Fitting a nanobody to an S1 motif domain-containing protein

The starting design was a nanobody modelled against strands and neighbouring loops of an S1 motif domain-containing protein from a marine sediment metagenome.

The target sequence, possibly one domain of that protein: MNKIIWTEKELEEVMKDTMVREFPPLGHVTAATRSETEATEISLVKGTITNVIVYLPPGVRDLVWVSVSLNDSSLLRAVGGDNQYHSVLAADNIKNGDIVKVLVKNYDAEFSHTVGVRVDVKESA

The starting nanobody: QVQLQESGGGLVQAGGSLRLSCVASGRTDGLYTGVWFRQAPGKERKFVAAIRDEEIAYAESVKGRFTISRDNAKNTVHLQMNSLKPEDTAVYYCHSIWRDTHKSYWGKGTQVTVSS

Residues are numbered sequentially along each chain, without an antibody numbering scheme. In CDR1, T33 hydrogen-bonded to target E41. In CDR2, R52 formed a salt bridge with that same glutamate, bonded to the backbone of target I42 and lay against target L44. Binder E55 and A57 also met that leucine, and E55 paired with target R21. Binder F47, A57 and the backbone of Y58 gathered around target N96. In CDR3, I97 covered target T40 to I42, while H102 rested on target L26 and A39 and shared a backbone hydrogen bond with target T40.

All structures and shifts in binding here came from prediction, with nothing measured. Each variant was made from the best design up to that point, called the parent sequence, and compared with it.

The first variant, T33K, V35W, R52F and T101M, was expected to hurt binding badly. It had no reliable pose, so only the old contacts could be read. Binder T33 and R52 had both bonded to target E41, and phenylalanine cannot replace a salt bridge, which offered one plausible explanation.

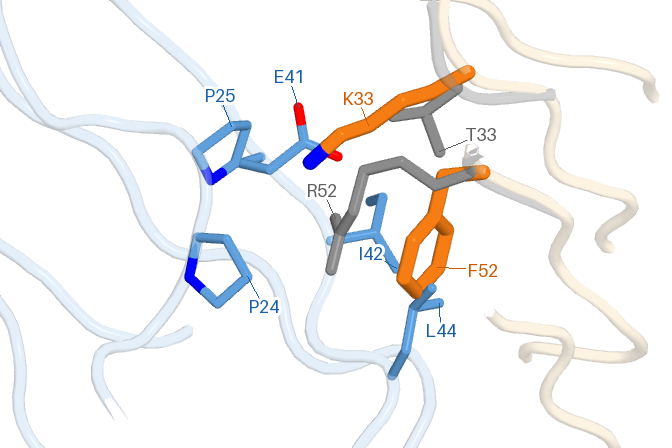
Binder R52F and T33K are overlaid on the parent's pose near target E41, I42 and L44, with old side chains gray, new ones orange and target residues blue. Dashes in these pictures mark polar contacts in a single prediction; the discussion ignores those that don't recur across predictions.

A57S with S104P was expected to help, and this variant became the parent sequence. Serine 57 stayed against target L44 and added a hydrogen bond to target N96. Proline 104 laid its ring on target E38 and T40, where serine had made no lasting contact. Binder Y32 also gained a bond to target E41, and binder V35 and F37 met target I42 as I97 left it. Either mutation could have supplied the gain.

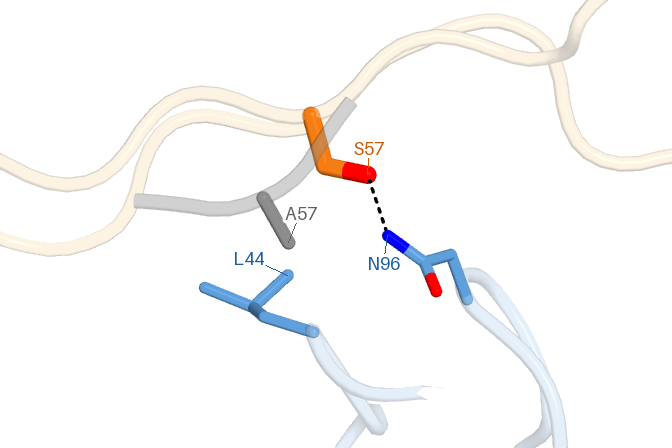
Binder A57S is shown beside target L44 and N96.

Combining R52M and H102W was expected to hurt severely, and the nanobody could not be placed with confidence. Methionine lacks the charge with which R52 had held target E41. H102 had bonded to that glutamate and to the backbones of target P25 and T40, in a space that may have been too tight for tryptophan.

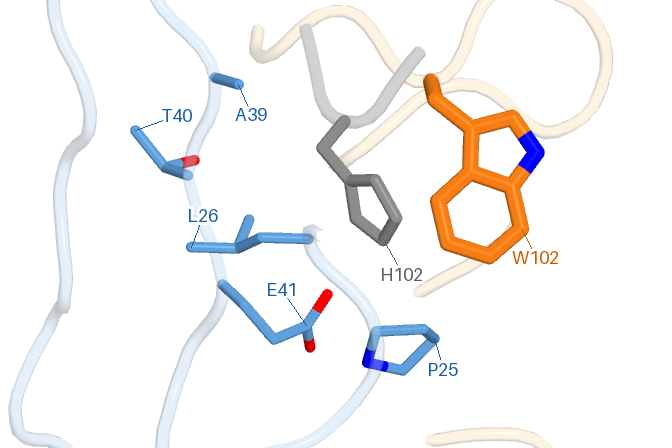
Binder H102W is overlaid on the parent's pose among target P25, L26, A39, T40 and E41.

Two serines, from I97S and P104S, were expected to hurt. Binder position 97 lost its hold on target E41. Serine 104 hydrogen-bonded to target T40 but gave up proline's packing there and on target E38, and H102 lost its bond to target P25. The new hydrogen bond apparently did not repay these losses.

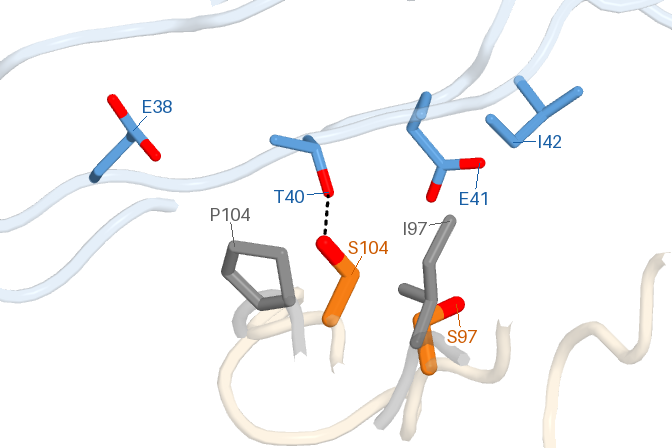
Binder P104S and I97S appear with target E38, T40, E41 and I42.

The set Y32A, E55L, T101L and H102F was expected to hurt greatly, and yielded no dependable pose. Binder Y32 and H102 had both hydrogen-bonded to target E41, which alanine and phenylalanine side chains cannot do. Covering a carboxylate while removing its partners is generally costly, and may have been so here.

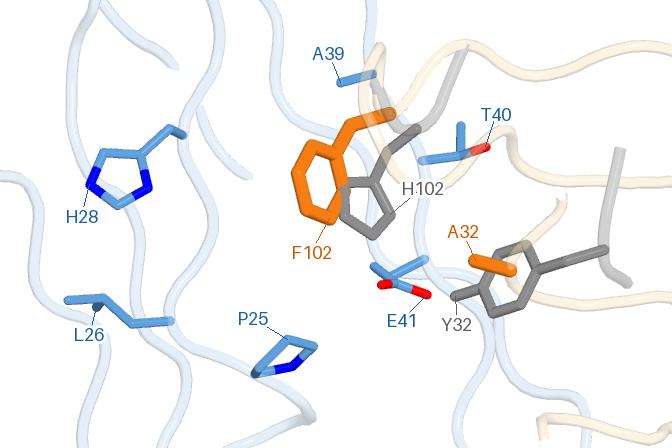
Binder H102F and Y32A are drawn near target P25, L26, T40 and E41.

A50L, R52E, S57R and P104Y together were expected to hurt a great deal. No convincing complex emerged. R52E replaced the positive partner of target E41 with a like charge, suggesting repulsion, while the other mutations all added bulk at positions already close to the target.

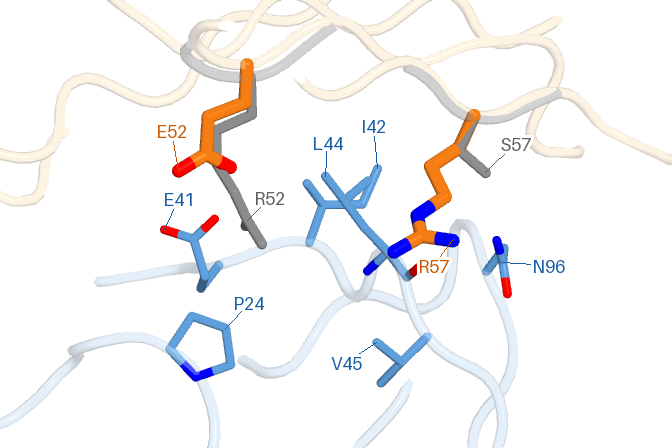
Binder R52E and S57R are laid onto the parent's pose beside target E41, I42, L44 and N96.

Y32W with I97V was expected to make little difference, so the parent sequence stayed. Tryptophan leaned on target E41 in place of tyrosine's hydrogen bond, and the shorter valine only grazed target T40 and E41. The bond from binder position 32 therefore seemed dispensable.

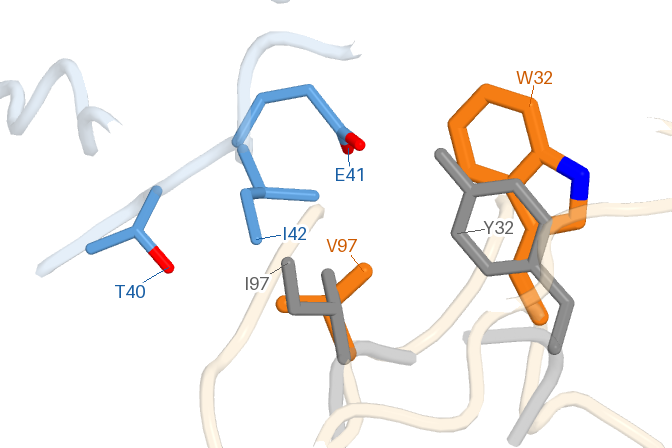
Binder I97V and Y32W are shown with target T40, E41 and I42.

The pair A50V and P104L was expected to hurt sharply, leaving the pose uncertain. Binder A50 had just reached target I42 and L44, and P104 had sat on target E38 and T40. Valine may have crowded the interface, or leucine may have loosened a backbone that proline had restrained.

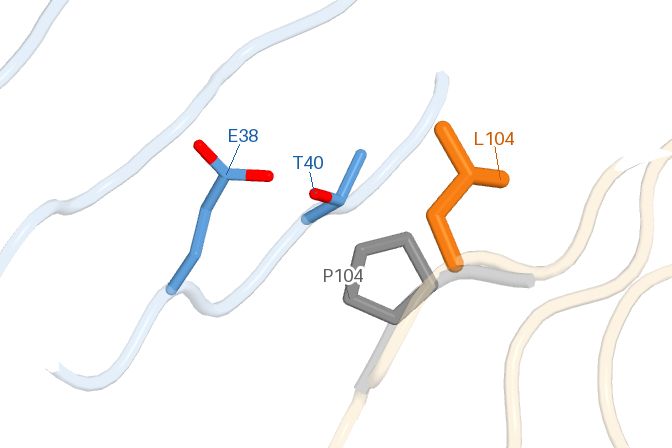
Binder P104L appears beside target E38 and T40.

G34S, V35S, W98R and D100Y were expected to help, and all passed into the parent sequence. Their own contacts explained little: S34 and R98 had no steady partner on the target, S35 eased away from target I42, and Y100 only brushed target L26 and H28. The benefit may have been indirect. Binder T33 took over from Y32 in bonding to target E41, and binder T33 and H95 closed onto target I42 as F47 withdrew from it.

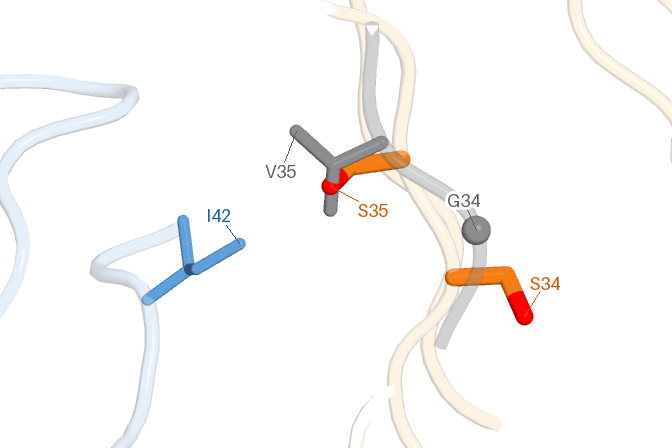
Binder V35S and G34S are drawn with target I42.

A variant carrying Y32F, R52G, I97P and H102G was expected to hurt heavily. Its placement was unresolved. The glycines removed side chains that had bonded to target E41 and reached the target's P24 to L26 loop, probably taking away much of the grip. Proline 97 may also have distorted CDR3.

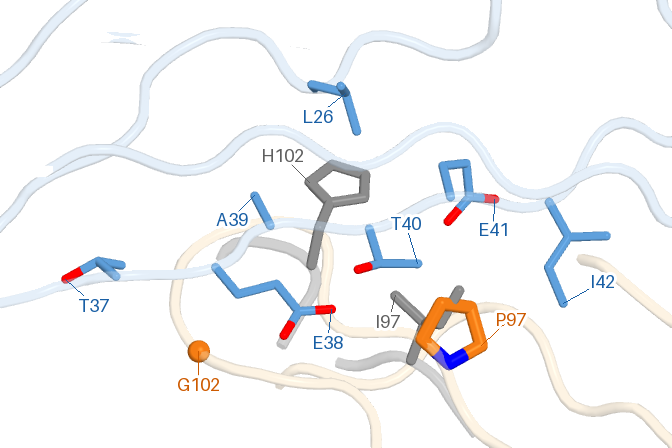
Binder H102G and I97P are overlaid on the parent's pose near target L26 and T37 through I42.

S35D and I97K were expected to hurt badly, with no trustworthy pose to inspect. Binder S35 had lightly touched target I42, and I97 had covered target T40 to I42. Although lysine might in principle pair with target E41, bringing charges close to a hydrophobic isoleucine probably cost more than it offered.

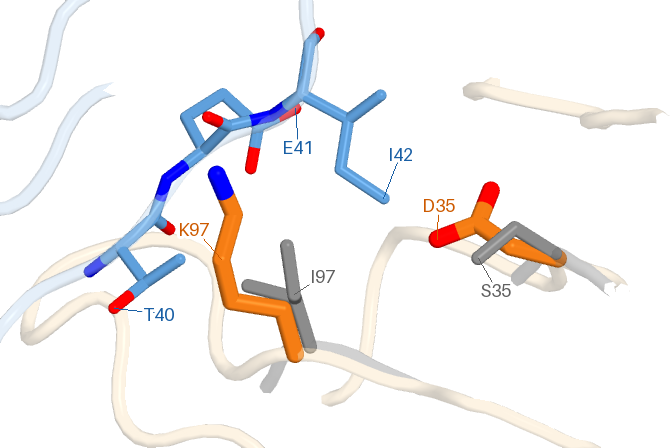
Binder I97K and S35D are laid onto the parent's pose by target T40, E41 and I42.

With S57A and P104E, binding was expected to stay about level, and neither was kept. Alanine lost the hydrogen bond to target N96, but the backbone of binder Y58 gained one, and binder E55 paired with target R21. Glutamate 104 formed a salt bridge with target K101 while approaching the like charge of target E38. Gains and losses appeared to cancel.

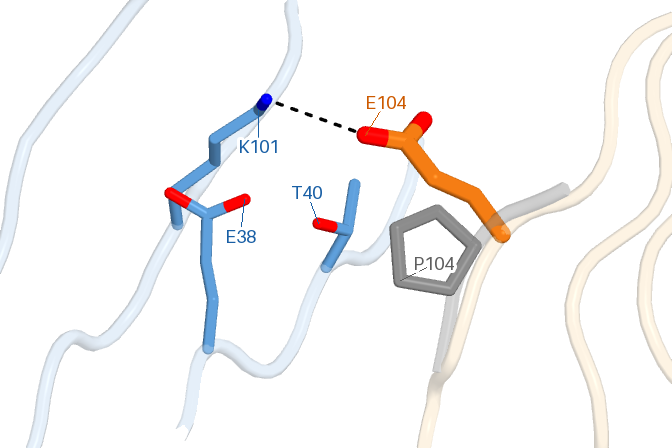
Binder P104E is shown among target E38, T40 and K101.

Y58R plus Y100R was expected neither to help nor to hurt appreciably, and the parent sequence stood. Binder position 58 skimmed target N96 with either residue, position 100 lost its faint touch on target L26 and H28, and I97 slipped off target I42. Both mutated side chains seemed peripheral.

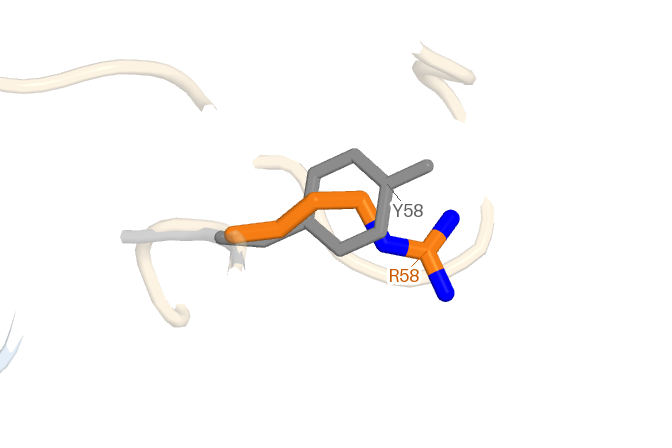
Binder Y58R is shown with no target residue near enough to draw.

Y32F and I97T were expected to help, and both joined the parent sequence. Phenylalanine lay against target E41 just as tyrosine had. Threonine gave up isoleucine's packing on target T40 and I42 but stayed on E41 and added a hydrogen bond to it. A branched side chain offering a hydroxyl to the carboxylate was the likelier source of the gain, though neither mutation was tested alone.

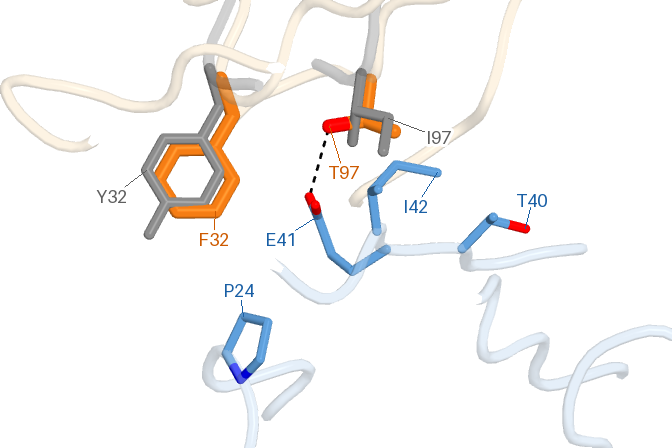
Binder I97T and Y32F appear with target P24, T40, E41 and I42.

Taken together, F32T, A50P, E55M and Y58K were expected to hurt severely. No pose was credible. The binder lost the aromatic ring that had covered target E41, and proline 50 may have disturbed the strand leading to R52. Binder E55 had rested on target L44 and Y58 had hardly reached target N96, but their shares of the loss could not be separated.

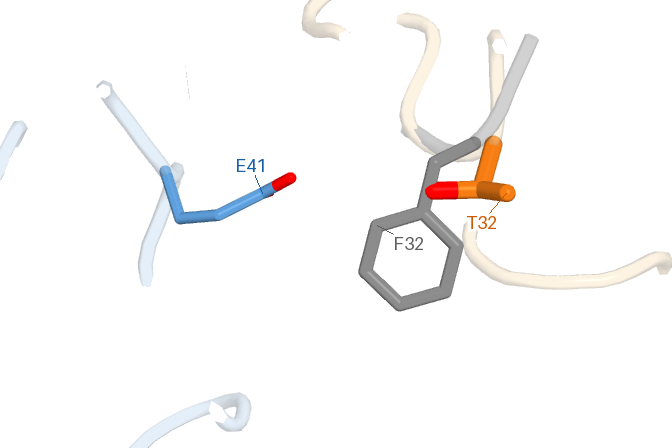
Binder F32T is overlaid on the parent's pose next to target E41.

F32Y with R52P was expected to hurt greatly, and no clear binding mode remained. Tyrosine 32 had served in earlier parent sequences, so suspicion fell on the proline. It could supply neither arginine's salt bridge to target E41 nor its bond to the backbone of target I42.

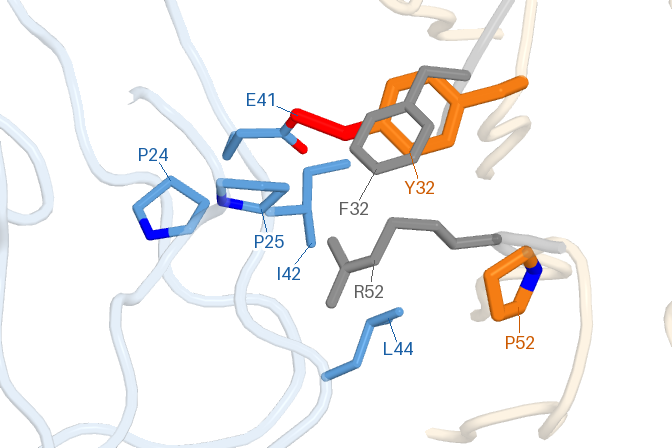
Binder R52P and F32Y are drawn near target P24, P25, E41, I42 and L44.

The mutations S57G and P104R were expected to hurt a great deal. Glycine lost the bond to target N96 and most of the contact with target L44. Arginine bonded to target T40 but lost proline's packing and formed no salt bridge with target E38. Binder T33 and F37 also left target I42 and I99 respectively, suggesting a shift that new contacts, including some on target P25, did not offset.

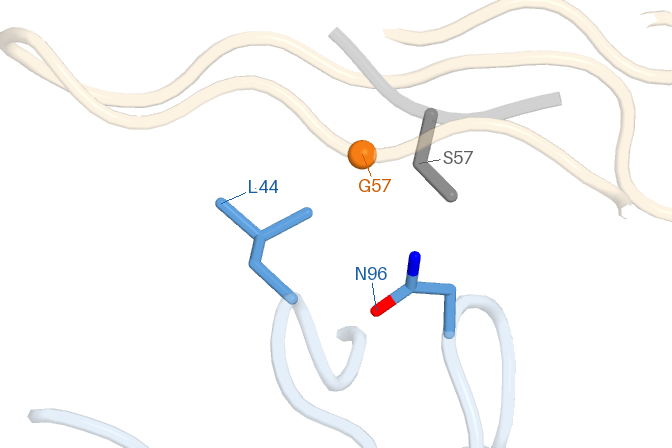
Binder S57G appears beside target L44 and N96.

S35P, E55R, S57F and Y58A were expected to hurt heavily. Proline 35 gained packing on target I42, but arginine 55 left target L44 and sat near the like charge of target R21. Phenylalanine 57 stayed on that leucine without bonding to target N96, and alanine 58 lost touch with the target. Repulsion and the missing bond were plausible causes.

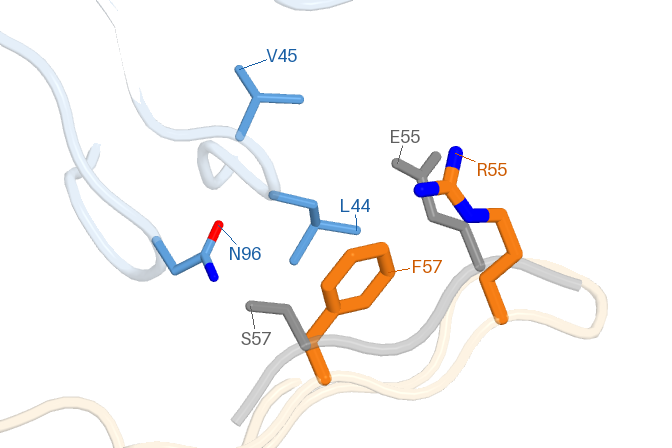
Binder S57F and E55R are shown with target L44, V45 and N96.

The best design overall carried Y32F, G34S, V35S, A57S, I97T, W98R, D100Y and S104P. It was predicted to bind far better than the start, with a confidently modelled interface.

Its sequence: QVQLQESGGGLVQAGGSLRLSCVASGRTDGLFTSSWFRQAPGKERKFVAAIRDEEISYAESVKGRFTISRDNAKNTVHLQMNSLKPEDTAVYYCHSTRRYTHKPYWGKGTQVTVSS

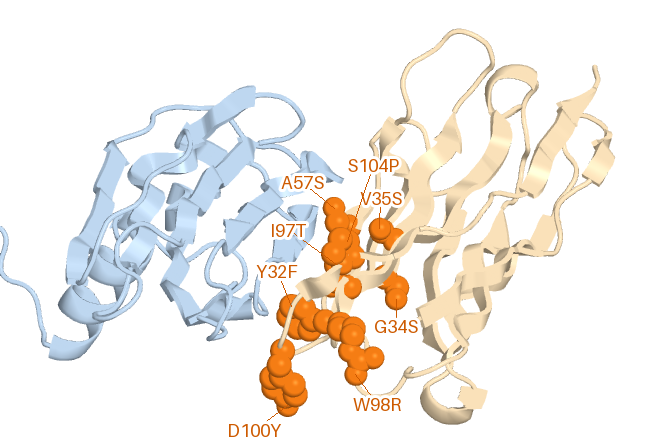
The whole complex shows the target in pale blue and the binder in pale orange, with side chains that differ from the start as orange spheres.

The predictions favored a binder that surrounded target E41 with polar partners: arginine at 52 for the salt bridge, threonines at 33 and 97, and histidine at 102, which also bonded to the target backbone at P25 and T40. An aromatic ring at binder position 32 covered the same glutamate and needed no hydroxyl. Around this centre, binder T33, F37 and H95 enclosed target I42, and binder F47 lay on target N96 and G97. Binder position 57 suited serine, or perhaps alanine, against target L44 and N96. Position 104 suited proline against target E38 and T40, with glutamate tolerated in one pairing.

The predictions disfavored every variant that replaced binder R52 or H102 or enlarged A50. They also went against charges at binder 35 and 97, a positive residue at 55 near target R21, and glycine or bulky residues at 57. Because the mutations always came in groups, these preferences remained inferences about the individual positions.